Scientist: The target is a DinB-like domain-containing protein from Paenibacillus: MSEAFLFGLIEKVRERTMEQVENVPDSQRDLVPTGFNNSLRWQLGHIITTADRIILGFAGMESKIPDSYVKLFGYGTKPADWQDEPPHWDTLILQLREQFHALQETLHDKLGEPVAVKDNFAKAETIGELVQLNMSHENLHLGMITAMVKVLNLNIQ

The starting design is a 93-residue minibinder: SASFSSLINLLENVEKFFDRLLEAASKEGKQPGKVLGTALDIHEALFFAPAGAKKTVEELLAEFVKDVEKEFGKDIAAIVKNYNELFLKVLFN

Where do they meet?

Colleague: Mostly along the binder's first two helices. Helix 1 lies against target Phe5, Met135, Asn139 and Leu140. Helix 2 runs from the target loop bearing Phe36, past Met144 and a cluster of histidines, to the loop bearing Phe121. All the structures and binding outcomes here are predicted, not measured.

Scientist: Call the best variant at any point the working design. The first trial is L36W, in helix 2, where the leucine rests against target Phe36 and Met144. What happens?

Colleague: The variant is predicted to bind more weakly, so the leucine stays. Tryptophan keeps target Phe36 but trades Met144 for Ala147 and Val151, while distant binder Phe92 loses its contacts. The bulky ring probably shifts how the binder sits.

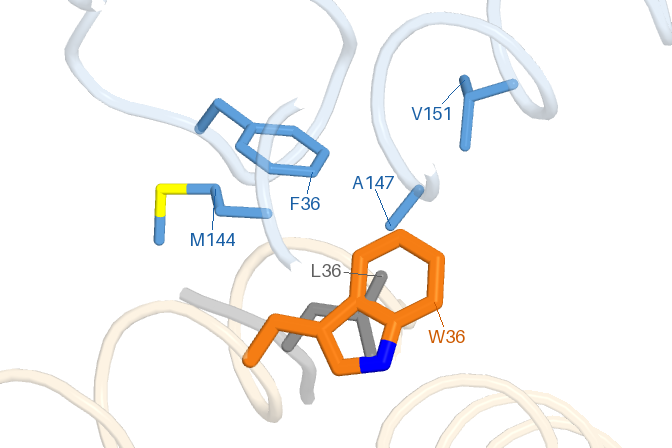
L36W, with the old side chain in gray, the new one in orange, and target Phe36, Met144, Ala147 and Val151 in blue. Here and below, any dashes link polar atoms that lie close in one sampled model; the text follows the consensus of the predictions, so the two can differ.

Scientist: What about A49L? That loop alanine has no steady contact with the target.

Colleague: This one is expected to be a stronger binder and becomes the working design. The leucine only grazes target Phe121. It may add some hydrophobic cover or steady the loop, but so little contact leaves the gain unexplained.

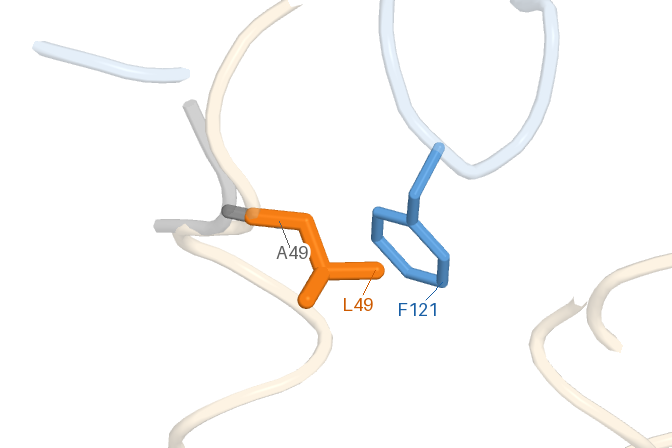
A49L beside target Phe121.

Scientist: Binder Phe47, in helix 2, sits among target Phe121, Leu133, Ser136 and His137. How does F47L fare?

Colleague: It is predicted to bind about as tightly, and the working design keeps phenylalanine. Leucine loses target Ser136, retains the other partners and adds Ile54. An aromatic ring seems dispensable in this largely hydrophobic pocket.

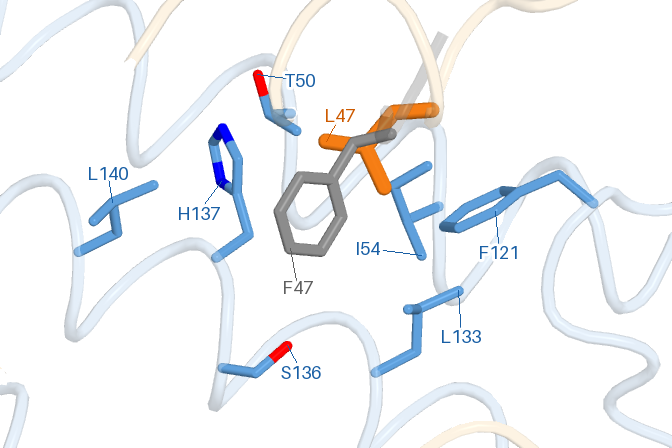
F47L among target Ile54, Phe121, Leu133, Ser136 and His137.

Scientist: And S1H? The serine at the binder's tip has no steady partner.

Colleague: Predicted binding is essentially unchanged, so the swap is left out. Histidine reaches target Glu129, but a contact from a presumably mobile chain end may be worth little.

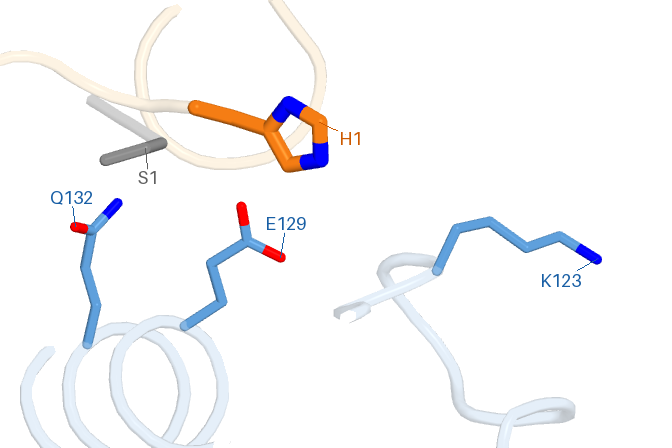
S1H near target Lys123, Glu129 and Gln132.

Scientist: L11S replaces a helix 1 leucine that touches target Val13, Met135 and Asn139. What follows?

Colleague: The expected result is a weaker binder, and leucine stays. Serine hydrogen-bonds to target Asn139 but gives up Val13 and Met135. The polar bond probably cannot repay the lost hydrophobic packing.

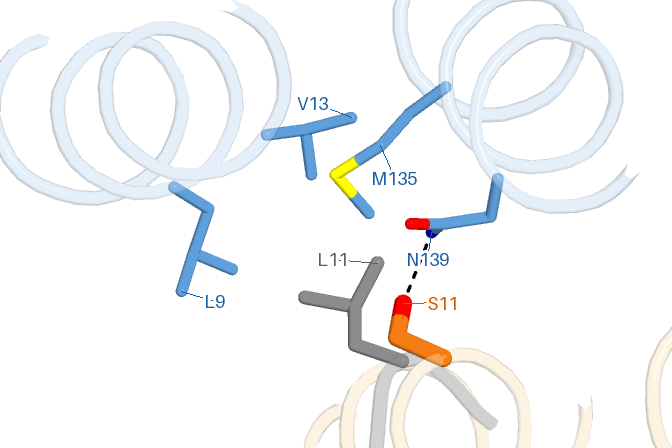
L11S with target Leu9, Val13, Met135 and Asn139.

Scientist: One turn along, binder Glu15 forms a salt bridge with target Arg16. What does E15Y do?

Colleague: It is expected to be an equally strong binder and is not carried forward. Tyrosine lies against target Leu142 and Thr146, so new packing may roughly offset the lost charge pair.

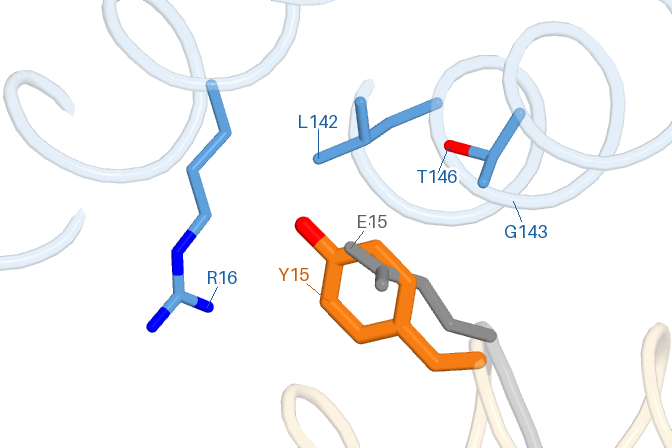
E15Y with target Arg16, Leu142 and Thr146.

Scientist: F47V returns to the phenylalanine that meets target Phe121, Leu133, Ser136 and His137. How does valine compare?

Colleague: That variant is predicted to bind more weakly and is dropped. Valine touches target Ile54, Phe121 and His137, as leucine does, but misses Leu133. Its shorter reach may be the cause, along with the poorer fit of beta-branched residues in helices.

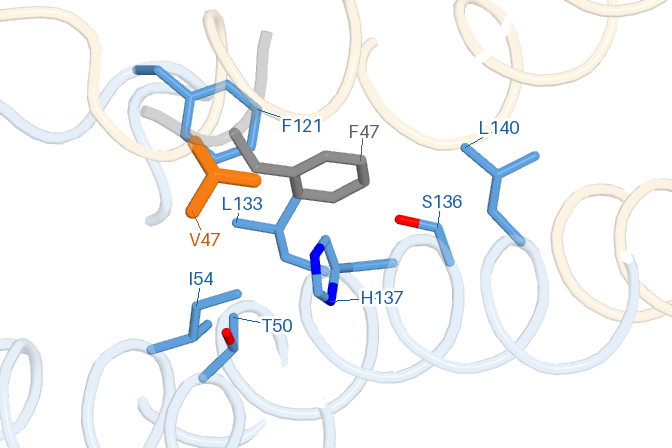
F47V among target Ile54, Phe121, Leu133 and His137.

Scientist: Suppose S1Y, at the free tip, comes together with F47E, in that same pocket by target Phe121 and Leu133?

Colleague: The pair is predicted to bind far more weakly, and neither swap is kept. The binder cannot be placed reliably, so there are no new contacts to read. Burying a charge in a hydrophobic pocket is the likely problem, though this trial does not separate the swaps.

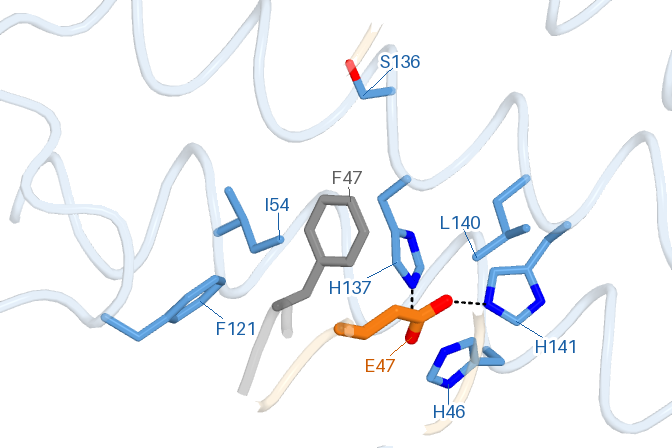
F47E with target Ile54, Phe121, His137 and Leu140.

Scientist: Another trial combines L7F and G33K. Binder Leu7 touches target Met135, and binder Gly33 skims target Thr34, Gly35 and Phe36. What is the outcome?

Colleague: A much weaker binder is expected, so the working design stands. Again, no trustworthy arrangement of the complex emerges. Lysine might crowd the target loop, or phenylalanine might disturb helix 1, but neither can be singled out.

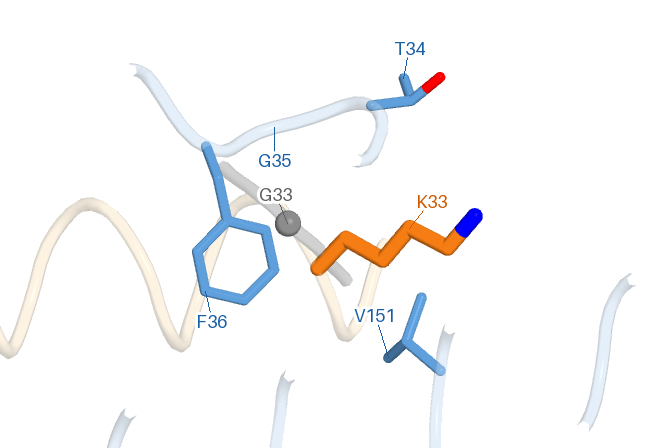
G33K with target Thr34, Gly35, Phe36 and Val151.

Scientist: Binder Gly37, in helix 2, only brushes target Met144. What about G37Q?

Colleague: It is predicted to bind more tightly and joins A49L in the working design. Glutamine lies against target Phe36 and Asn37 and hydrogen-bonds to the latter's backbone. Binder Phe18 and Leu36 also gain contact with target Ala147. The side chain plausibly fills an empty space, and replacing glycine may steady the helix.

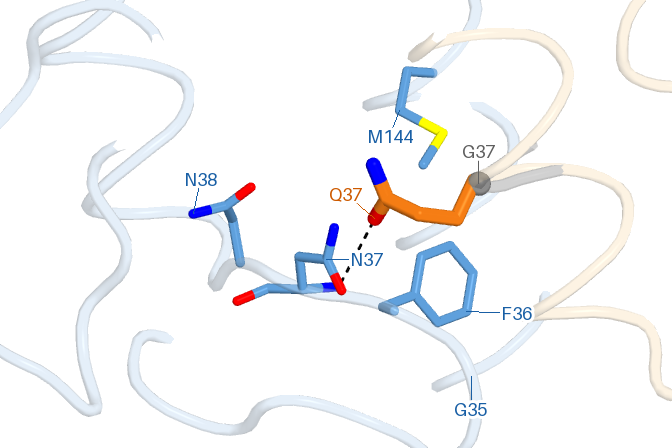
G37Q with target Phe36, Asn37, Asn38 and Met144.

Scientist: F4S changes a helix 1 residue that leans on target Met1 and Phe5. How does it do?

Colleague: Expected binding strength is about the same, and phenylalanine stays. Serine still touches target Phe5, while binder Leu11 picks up target Leu9. The large ring appears to contribute little at this edge of the site.

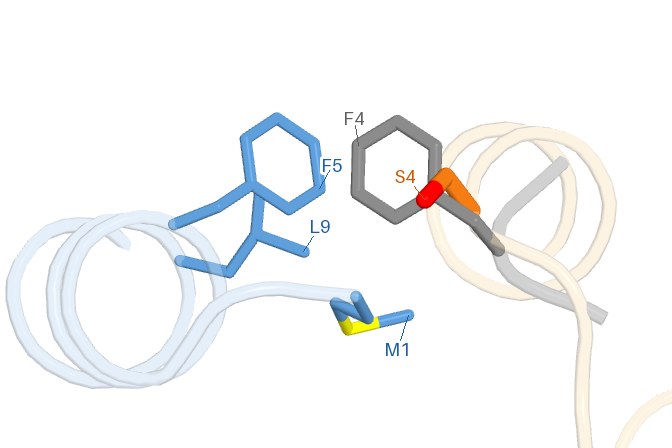
F4S near target Met1, Phe5 and Leu9.

Scientist: Now take L11F with Q31S. The leucine contacts target Val13, Met135 and Asn139, and the loop glutamine touches target Thr34 and hydrogen-bonds to its backbone.

Colleague: Together they are predicted to bind much like the working design, and neither is adopted. Phenylalanine turns toward target Leu9, Lys12, Val13 and Leu142, while serine loses the bond and hardly reaches Thr34. The effects could both be small, or they could cancel.

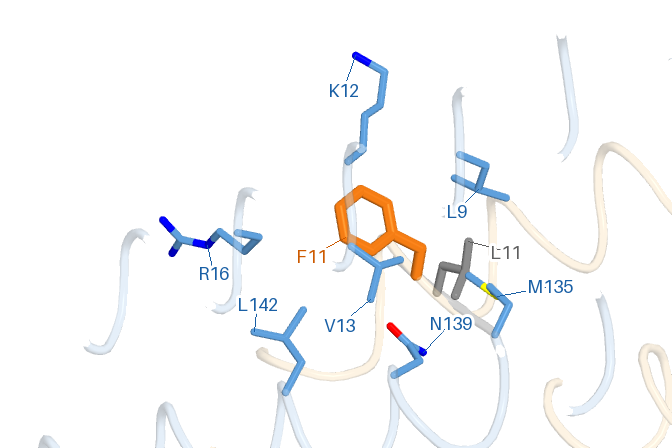
L11F with target Leu9, Lys12, Val13 and Leu142.

Scientist: What of V14G with V57R? Binder Val14, in helix 1, meets target Asn139 and Gly143, and binder Val57, in helix 3, meets target Phe121.

Colleague: This combination is expected to be a stronger binder, and both swaps enter the working design. Glycine just grazes target Asn139 and Leu140, and arginine hydrogen-bonds to the backbone of target Phe121. The backbones of binder Ala2 and Leu11 gain bonds to target Gln132 and Asn139, respectively, while binder Leu10 loses contacts. Helix 1 may settle differently without the valine, or arginine may secure the target loop. The credit belongs to the pair.

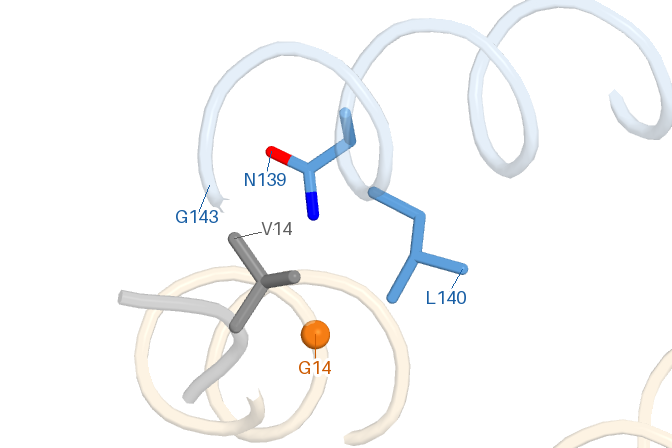
V14G with target Asn139, Leu140 and Gly143.

Scientist: Binder Leu11 now touches target Met135 and Asn139, and binder Ala51 skims target Asp119, Asn120 and Phe121. How do L11F and A51G fare together?

Colleague: They make no appreciable difference to predicted binding and are set aside. Phenylalanine keeps the leucine's contacts and adds target Val13, while glycine only brushes Phe121. Binder Leu7 loses target Met135, so packing may simply be redistributed.

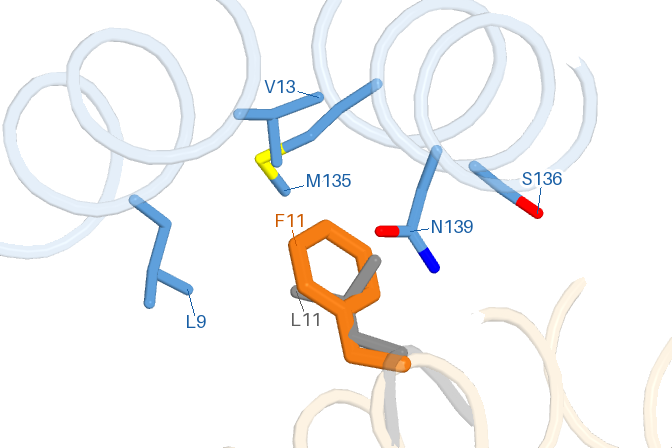
L11F with target Val13, Met135 and Asn139.

Scientist: And L11F alone, replacing that same leucine against target Met135 and Asn139?

Colleague: It too is predicted to bind about as tightly, so leucine remains. The ring keeps both partners and adds target Ser136, while binder Leu7 again loses target Met135. This position apparently accepts extra hydrophobic bulk without rewarding it.

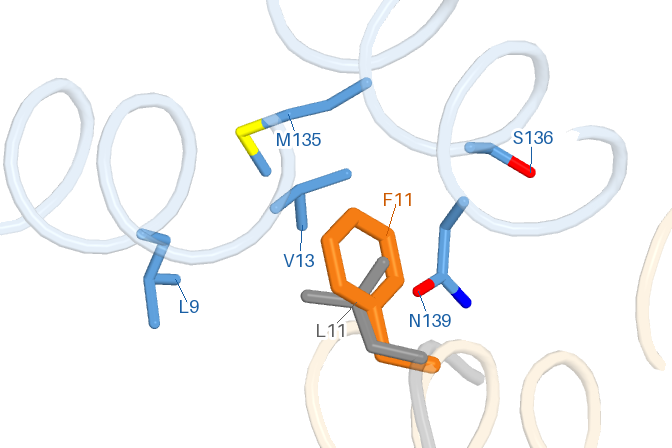
L11F with target Met135, Ser136 and Asn139.

Scientist: Consider L7Y with G33A. The leucine touches target Met1, Gln132 and Met135, and the glycine lies lightly against target Thr34, Gly35 and Phe36.

Colleague: A binder of similar strength is expected, and the working design is unchanged. Tyrosine keeps target Met1 and Gln132, bonding to the latter's backbone, but loses Met135. Alanine nestles against target Gly35 and Phe36, while binder Gln31 lets go of target Thr34. Since an aromatic residue fits at binder position 7 here, lysine becomes the likelier cause of the L7F and G33K result, although the surrounding design differs.

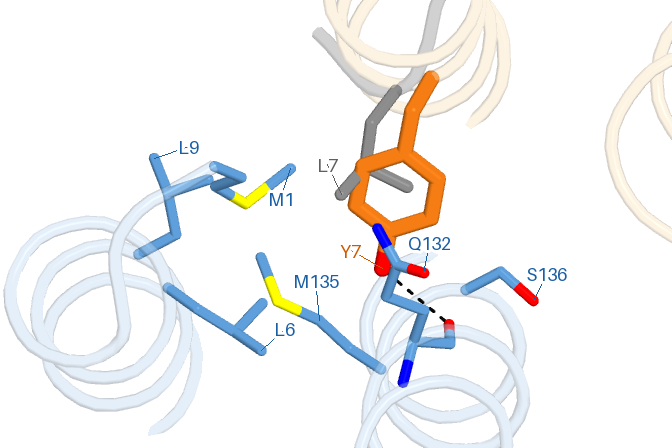
L7Y with target Met1, Gln132 and Met135.

Scientist: What does A51S do, where the loop alanine has only glancing contact with target Asp119, Asn120 and Phe121?

Colleague: Predicted binding stays level, so alanine is retained. Serine hydrogen-bonds to target Asp119, but that bond may do little more than replace bonds to water.

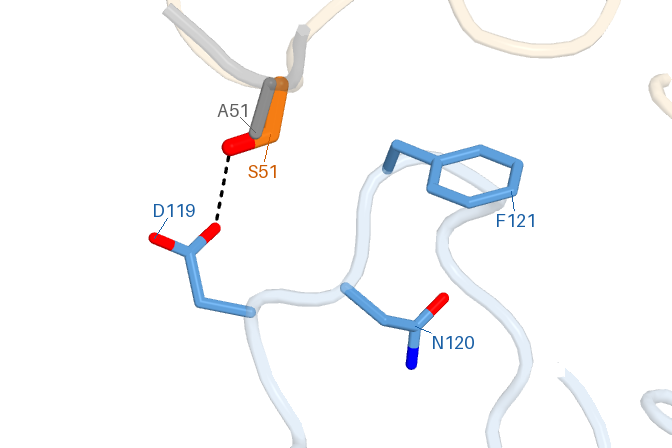
A51S beside target Asp119, Asn120 and Phe121.

Scientist: How about L11M with Q37M? The leucine sits against target Met135 and Asn139, and the glutamine against target Phe36 and Asn37, with its bond to that loop's backbone.

Colleague: The variant is expected to be a comparable binder, and neither swap is kept. Binder Met11 preserves the leucine's contacts. Binder Met37 loses the hydrogen bond but touches target Phe36, Asn37 and Asn38. Filling that space may matter more than the bond, though a paired trial cannot establish it.

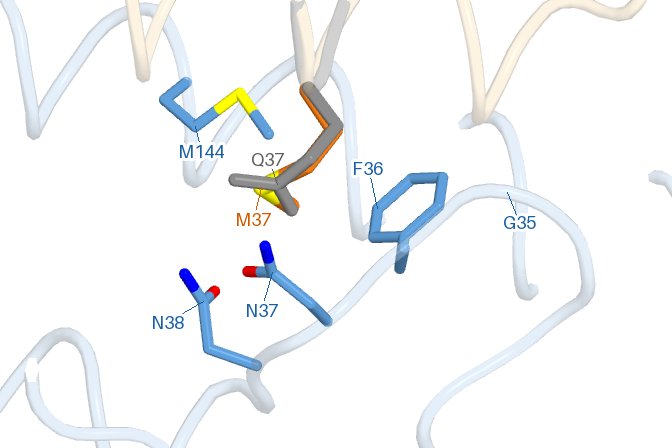
Q37M with target Phe36, Asn37 and Asn38.

Scientist: Which design ranks highest overall?

Colleague: The one carrying A49L, G37Q, V14G and V57R, which is predicted to bind far more tightly than the start: SASFSSLINLLENGEKFFDRLLEAASKEGKQPGKVLQTALDIHEALFFLPAGAKKTREELLAEFVKDVEKEFGKDIAAIVKNYNELFLKVLFN

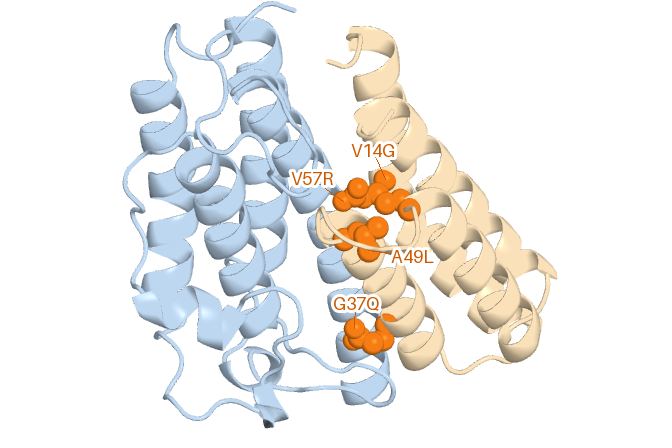
The whole final complex, with the target in pale blue, the binder in pale orange and the side chains that differ from the start as orange spheres.

Scientist: So what does this target want from a binder?

Colleague: The predictions favor hydrophobic side chains with enough reach at two binder positions. Position 47 takes phenylalanine or leucine against target Phe121 and Leu133. Position 11 takes leucine, phenylalanine or methionine near target Met135 and Asn139. Between them, binder Phe18, Leu36 and Leu40 cover target Met144, and binder Glu44 hydrogen-bonds to target His46, His137 and His141. Of these central binder residues only Leu36 is varied, so the case for the others rests on contacts alone.

Around that core, they favor a long, uncharged side chain at binder position 37 against the target's Phe36 loop, leucine at binder position 49, and binder Gly14 together with Arg57. Extra contacts from binder positions 1 and 51 bring no predicted gain. The predictions argue against tryptophan at 36, serine at 11 and valine at 47. Glutamate at 47 and lysine at 33 also look best avoided, though that evidence comes only from paired swaps.